The target is the ABM domain-containing protein from Leifsonia shinshuensis.

Target sequence: MSVIVVMKVPVDVDVFMRTLTERADEYERMQALAQAAGGRSHRYATGDGSGFLIDEWTSVDAFKGFFRRDDVVAFMASVGVDTDAERLILIGDAIDSPDRYDLNPAPATARLATTAAPGGASTAP

Starting nanobody, numbered sequentially along the chain: QVQLQESGGGLVQPGGSLRLSCAASGSTVSKSYIGWYRQPPGKQREWVATITKKGRTLYADSVKGRFAISRDNAKNTVYLQMNDLKPEDTAVYYCNAYGGGQLSWGQGTQVTVSS

Predicted starting complex, target first:
């Protein structure tokens, strides 16, 4: 049974947004490490001087174990996250619903050959 | 604007030690996250060690127990003590700092571990 995690942290939004482009290869490495540790989906949001992760993980323990790793904490700090600040973490069991959809599931570049209907398949970038 | 200057690199035999320095100007190291990274020949830059604003130290698994990061606020400098050096530690070592809304990198210092 998978879980949905929302984590909110203080972040320097300008630094964070620049690193998404300038240090994309490091984010891709983090993606690979997260997938190997049980990450099933991942996206960011920003607002009010905070960064948000909206993730799906195989378990709560997988999520917690990944975000305790020294290399993960150091990466977060290097992209503008205040890793010494208190975080807000919300966790719920993943459920399906008849009104679930995703209007724009594909990333900007055409990576592997296929995209499925919203919620139907996962591809790595 | 924060400027960083690494020093202390050089040639050392396996099992030897070096201390790298990252001297900062334009900001204080006690209010910054300071990281050490390295770029081995022909490879991508990789994280080595970090000291946080509150002084928490973090290390890559490959260097735990051999490297120690520390901070001297009076000299506005962060150090990386590298002990029991191995050939795979050969790289250009960089420091970076996040503080004051900016991420800054130093110029790098070469460390070569060779018999």

All structures and binding effects here were predicted by computation rather than measured.

The first mutant, Y33V in CDR1, was expected to improve binding. Valine rested against the target's Ala77 just as tyrosine had, while the binder's Thr50 gained contact with target Ala74 and its Tyr98 with target Ser78. The smaller hydrophobic side chain probably let the nanobody settle closer to this helix. This mutant became the template, meaning the best design so far and the basis for further changes.

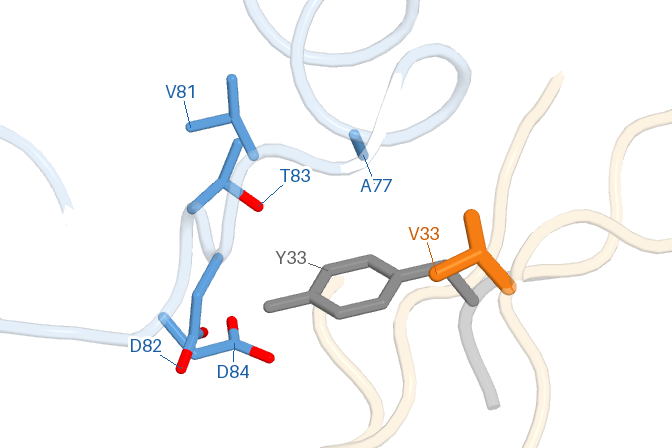
Y33V beside target Ala77 and Val81 to Asp84, with the old side chain in gray, the new one in orange and target residues in blue. These views use one predicted model apiece and draw its polar contacts as dashes; only those that persist from model to model count as bonds in the text.

With L58E in CDR2, the predicted interaction was badly undermined. Leucine had lain against the target's Asp70, Val73 and Ala74, and the mutant could not be placed reliably on the target. A carboxylate is plausibly a poor match for two nonpolar side chains and an aspartate. The template kept Leu58.

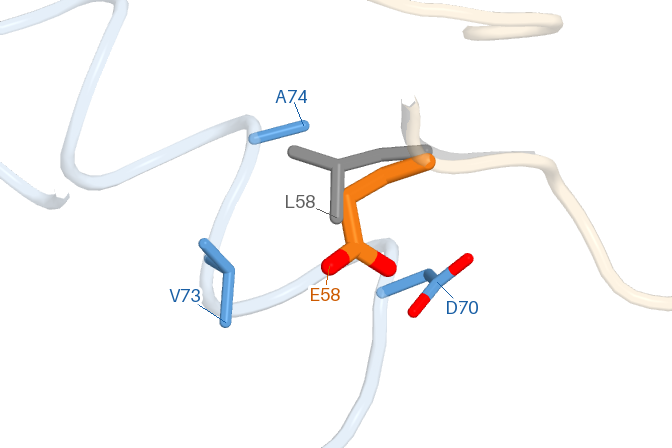
L58E overlaid on the template's pose, near target Asp70, Val73 and Ala74.

The computed effect of K54E, also in CDR2, was a large reduction in binding. Lysine had leaned on the target's Asp84 and made a backbone hydrogen bond to it. Glutamate still touched that residue, but lacked the bond and put a negative charge near both Asp82 and Asp84 of the target loop. Repulsion likely contributed, and the change was dropped.

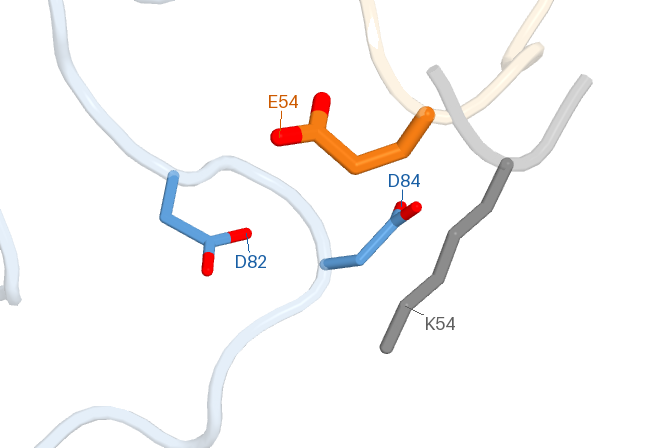
K54E next to target Asp82 and Asp84.

Together, T52S, L58Q and Y59F in CDR2 and Y98L in CDR3 were expected to weaken binding greatly. In the template, Thr52 hydrogen-bonded to target Asp84, Leu58 covered the patch around target Val73, Tyr59 made a backbone hydrogen bond to target Asp70, and Tyr98 touched target Ser78. The mutant gave no trustworthy binding pose, and the loss could not be assigned to any one change. None was kept.

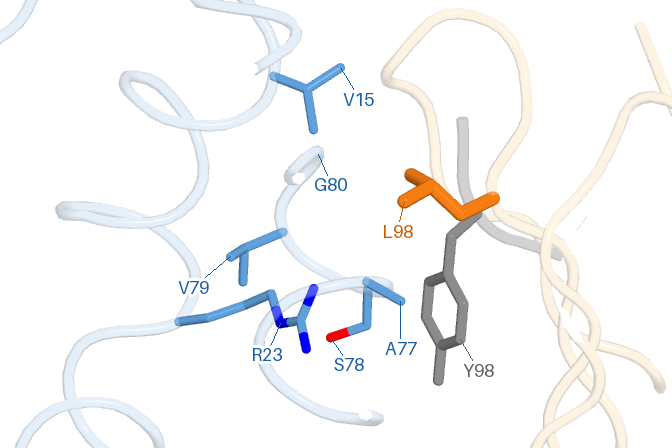
Y98L overlaid on the template's pose, among target Val15, Arg23 and Ala77 to Gly80.

After T57K in CDR2, the modelled interaction was about as strong as before. Threonine had only grazed the target's Asp70, and lysine found no lasting partner, which suggests that this side chain contributed little. The pose shifted and the binder's Tyr98 reached target Arg23, but the template was not replaced.

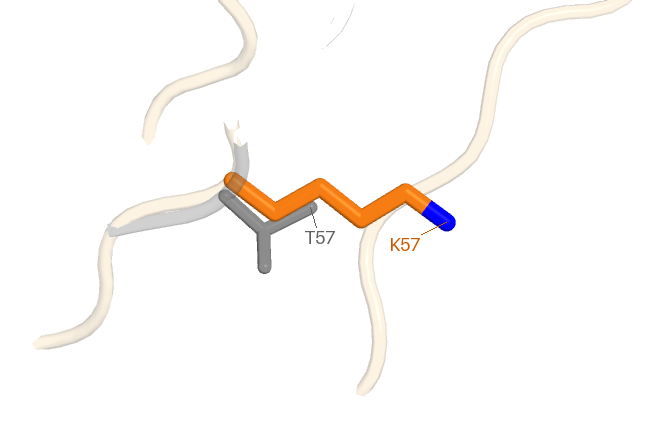
T57K, with no target residue near enough to be drawn.

Judged against the template, K54D brought a large reduction in predicted binding. Lysine had held the target's Asp84, whereas the aspartate mutant had no dependable pose. Both acidic replacements had now fared poorly, consistent with repulsion from the acidic target loop. The binder's Lys54 stayed.

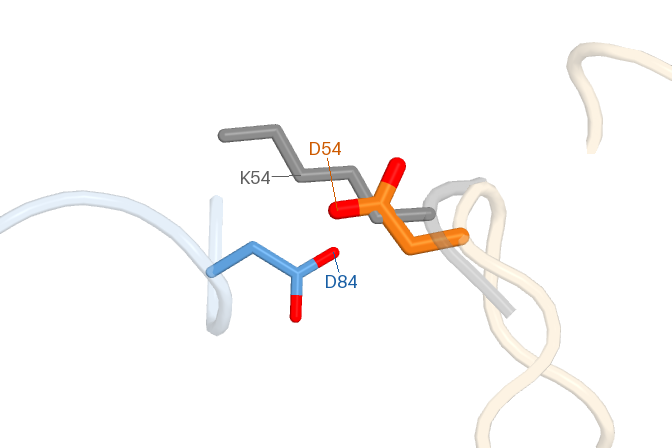
K54D beside target Asp84.

The combination of T52M, K54M, L58M and Y98N was expected to weaken binding sharply. The binder's Met52 touched target Ala77 instead of bonding to target Asp84, which its Met54 only brushed. Its Met58 kept leucine's partners, and its Asn98 added hydrogen bonds to the backbone of target Ala77 and Ser78. The pose also moved, and binder Tyr59 lost its backbone bond to target Asp70. The looser hold on target Asp84 was a plausible cause, though this mutant could not establish that. The set was discarded.

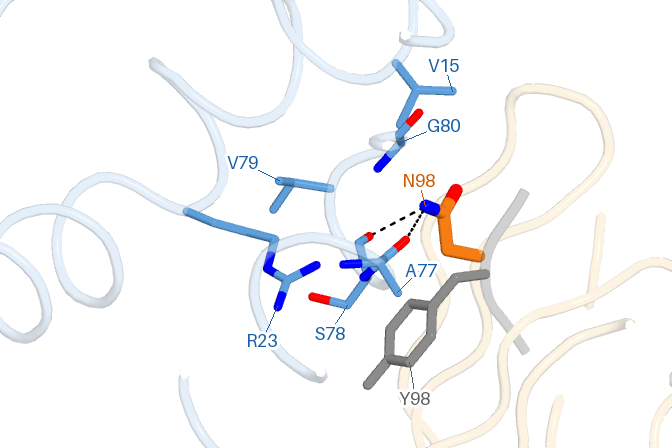
Y98N within the combined mutant, near target Val15, Arg23 and Ala77 to Gly80.

With Y98N alone, the predicted interaction was reinforced. Where tyrosine had rested on the target's Ser78, asparagine touched target Val15 and hydrogen-bonded to the backbone of target Ala77 and Ser78. A small amide suits the end of a helix, where backbone carbonyls often lack partners.

Elsewhere, binder Tyr37 gained a hydrogen bond to target Arg23, and binder Gly100 and Gly101 gained backbone bonds to target Asp12. These gains apparently outweighed the loss of binder Thr50's contact with target Ala74 and binder Tyr59's bond to target Asp70. Y98N joined the template, and its result suggested that the previous mutant had suffered from its other changes.

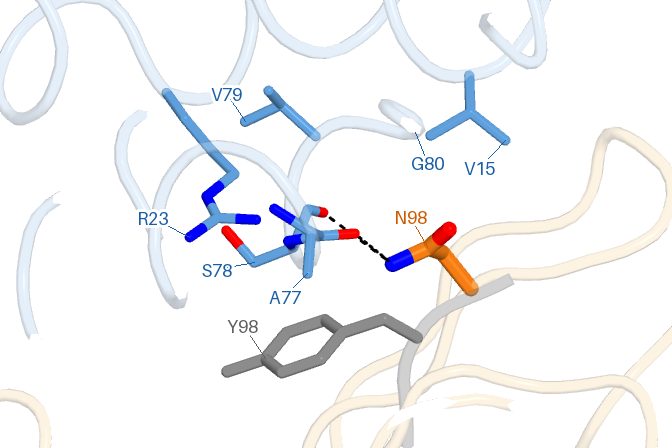
Y98N as a single change, near target Val15, Arg23 and Ala77 to Gly80.

The computed effect of L103H in CDR3 was neutral. Leucine had skimmed several target residues, while histidine sat against the target's Val15 and Thr19 and hydrogen-bonded to its Arg23. However, binder Gly100 lost its backbone bond to target Asp12, perhaps cancelling the gain. The template stayed as it was.

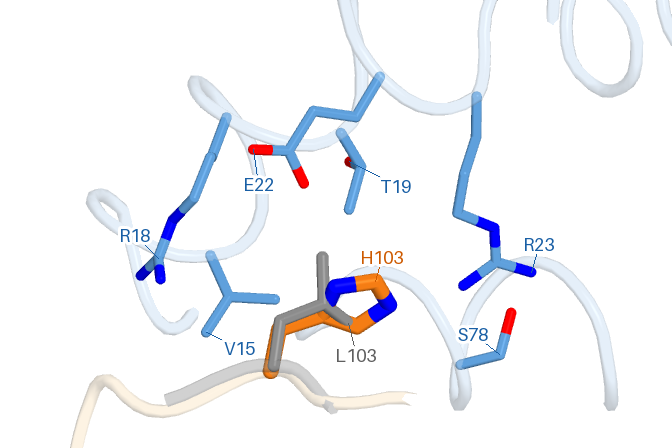
L103H among target Val15, Arg18, Thr19, Glu22, Arg23 and Ser78.

K53D in CDR2 was expected to weaken binding substantially. Lysine had made only glancing contact with the target's Asp84, and aspartate made no stable contact, but the binder's neighbouring Thr52 and Lys54 both lost their hydrogen bonds to that target residue. Binder Asn98 also left target Val15. A new salt bridge from binder Lys54 to target Asp82 and extra packing on target Ser78 did not compensate. The added negative charge may have displaced CDR2 along the acidic loop, and the change was rejected.

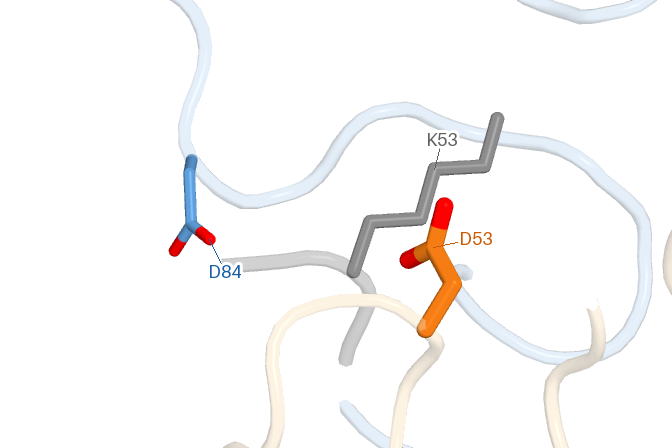
K53D with target Asp84.

Due to K54G, the modelled interaction was undermined. Glycine preserved the backbone bond to the target's Asp84 but had no side chain to lay against it, and binder Gly100 lost its bond to target Asp12. The penalty was smaller than with either acid, suggesting that removing lysine carried one cost and adding negative charge another. Lysine was retained.

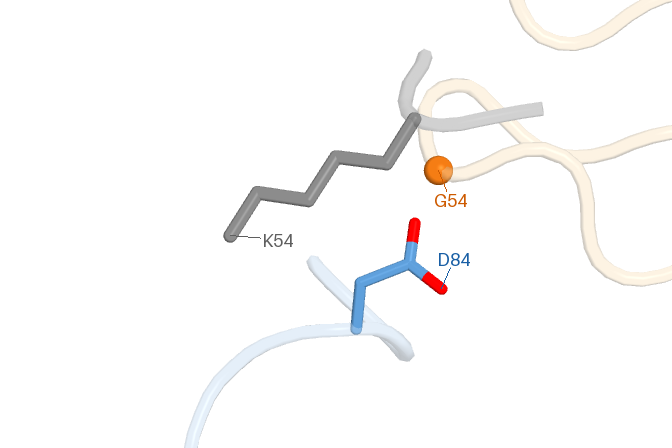
K54G next to target Asp84.

Relative to the template, Y59F reduced predicted binding. Tyrosine had been in marginal contact with the target's Asp70, and phenylalanine made a backbone bond there. Binder Thr50 regained target Ala74, but binder Tyr37 lost its bond to target Arg23. Binder Asn98 gave up target Val15 and its bond to target Ala77 while settling against target Ser78. Removing the hydroxyl seemed to shift contacts unfavourably across the interface, so tyrosine stayed.

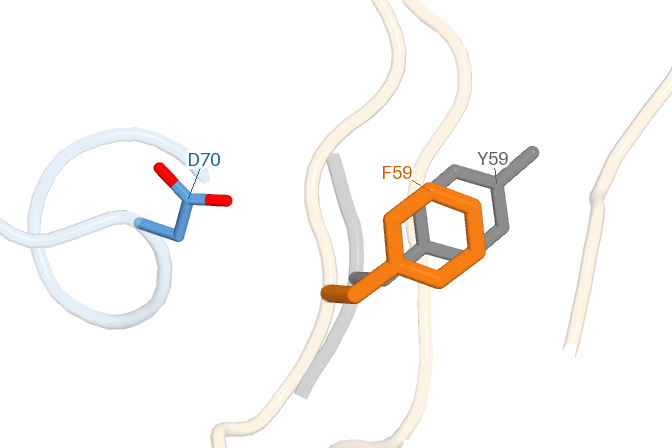
Y59F near target Asp70.

A mutant carrying K31N, T57L, G100N and L103H was expected to improve binding. Binder positions 31 and 57 had no persistent target contact before or after, and binder Asn100 only brushed target Asp12, where glycine had made a backbone bond. Replacing the loosely placed leucine, binder His103 lay against target Val15, Thr19 and Arg23 and hydrogen-bonded to the arginine. Binder Tyr37 also gained a bond to target Ser78. Since L103H alone had been neutral, the benefit could be credited only to the set. All four changes entered the template.

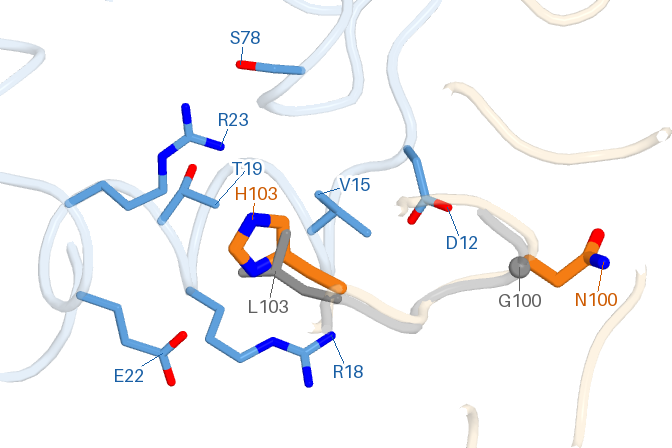
L103H and G100N with target Asp12, Val15, Arg18, Thr19, Glu22, Arg23 and Ser78.

With Y59R, the computed interaction was weakened. Arginine, like tyrosine, scarcely reached the target's Asp70, so the contacts did not explain the loss. The change was not kept.

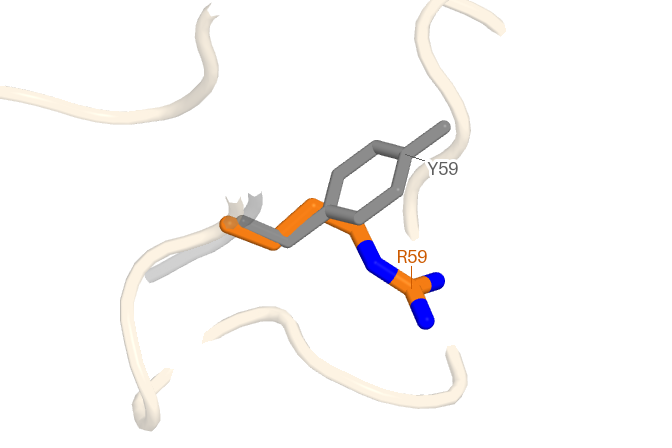
Y59R, with no target residue within drawing range.

The predicted effect of V29I in CDR1 was neutral. Neither valine nor isoleucine engaged the target steadily, so this conservative change probably had little to disturb. The template kept valine.

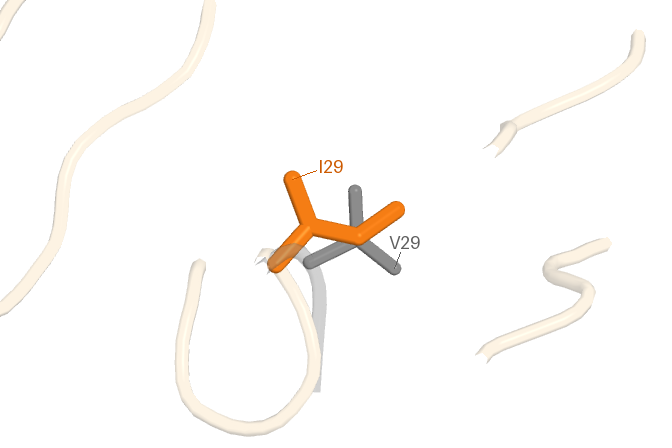
V29I, with no target residue close enough to show.

T50S in CDR2 was expected to weaken binding. Both side chains only grazed the target's Ala74, but the pose moved. Binder Val33 lost target Ala77, and binder Tyr37 lost its bonds to target Arg23 and Ser78. New contacts from the binder's Arg56, Tyr59 and His103 to the target's Val73, Asp70 and Ser78, respectively, did not make up for this. Threonine's methyl group may have helped support the binding face, and threonine was retained.

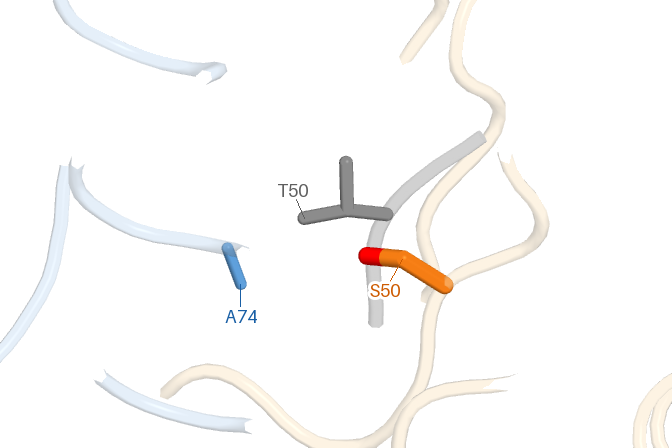
T50S beside target Ala74.

The best design overall carried K31N, Y33V, T57L, Y98N, G100N and L103H. It was predicted to bind far better than the starting nanobody, with a confidently modelled interface.

Final sequence: QVQLQESGGGLVQPGGSLRLSCAASGSTVSNSVIGWYRQPPGKQREWVATITKKGRLLYADSVKGRFAISRDNAKNTVYLQMNDLKPEDTAVYYCNANGNGQHSWGQGTQVTVSS

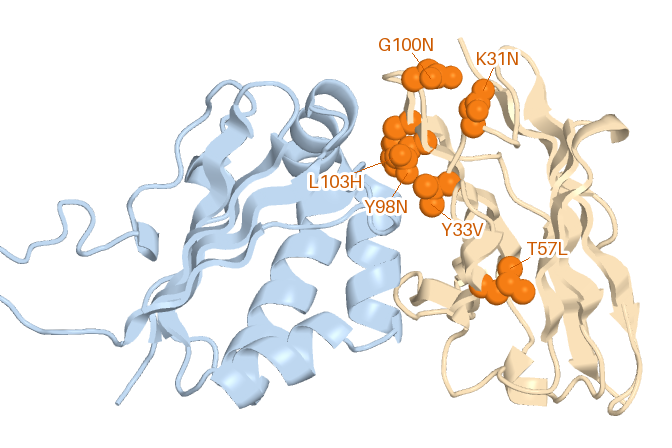
The whole final complex, with the target in pale blue, the binder in pale orange and side chains that differ from the start as orange spheres.

For this target, the predictions favored nonpolar side chains along the helix that runs from Asp70 to Val79: a compact binder Val33 on target Ala77, with binder Trp47 and Leu58 around target Ala74. At the end of that helix they favored a small amide, binder Asn98, bonding to the target's backbone. The acidic loop around target Asp84 was best served by the hydroxyl of binder Thr52 and by lysines at binder positions 53 and 54.

On the other helix, the binder's Tyr37, His103 and Trp105 gathered around target Arg23, although histidine alone gave no predicted gain. The backbone of binder Gly101 bonded to target Asp12 and Arg18. The nanobody framework supplied further polar pairs, none tested by a change: Gln44 with target Arg29, Arg45 with target Glu26, and Lys64 with target Asp70.

Above all, the predictions argued against acidic side chains at binder positions 53, 54 and 58. They also disfavored glycine at 54, serine at 50, and phenylalanine or arginine at 59, even though the binder's Thr50 and Tyr59 hardly touched the target.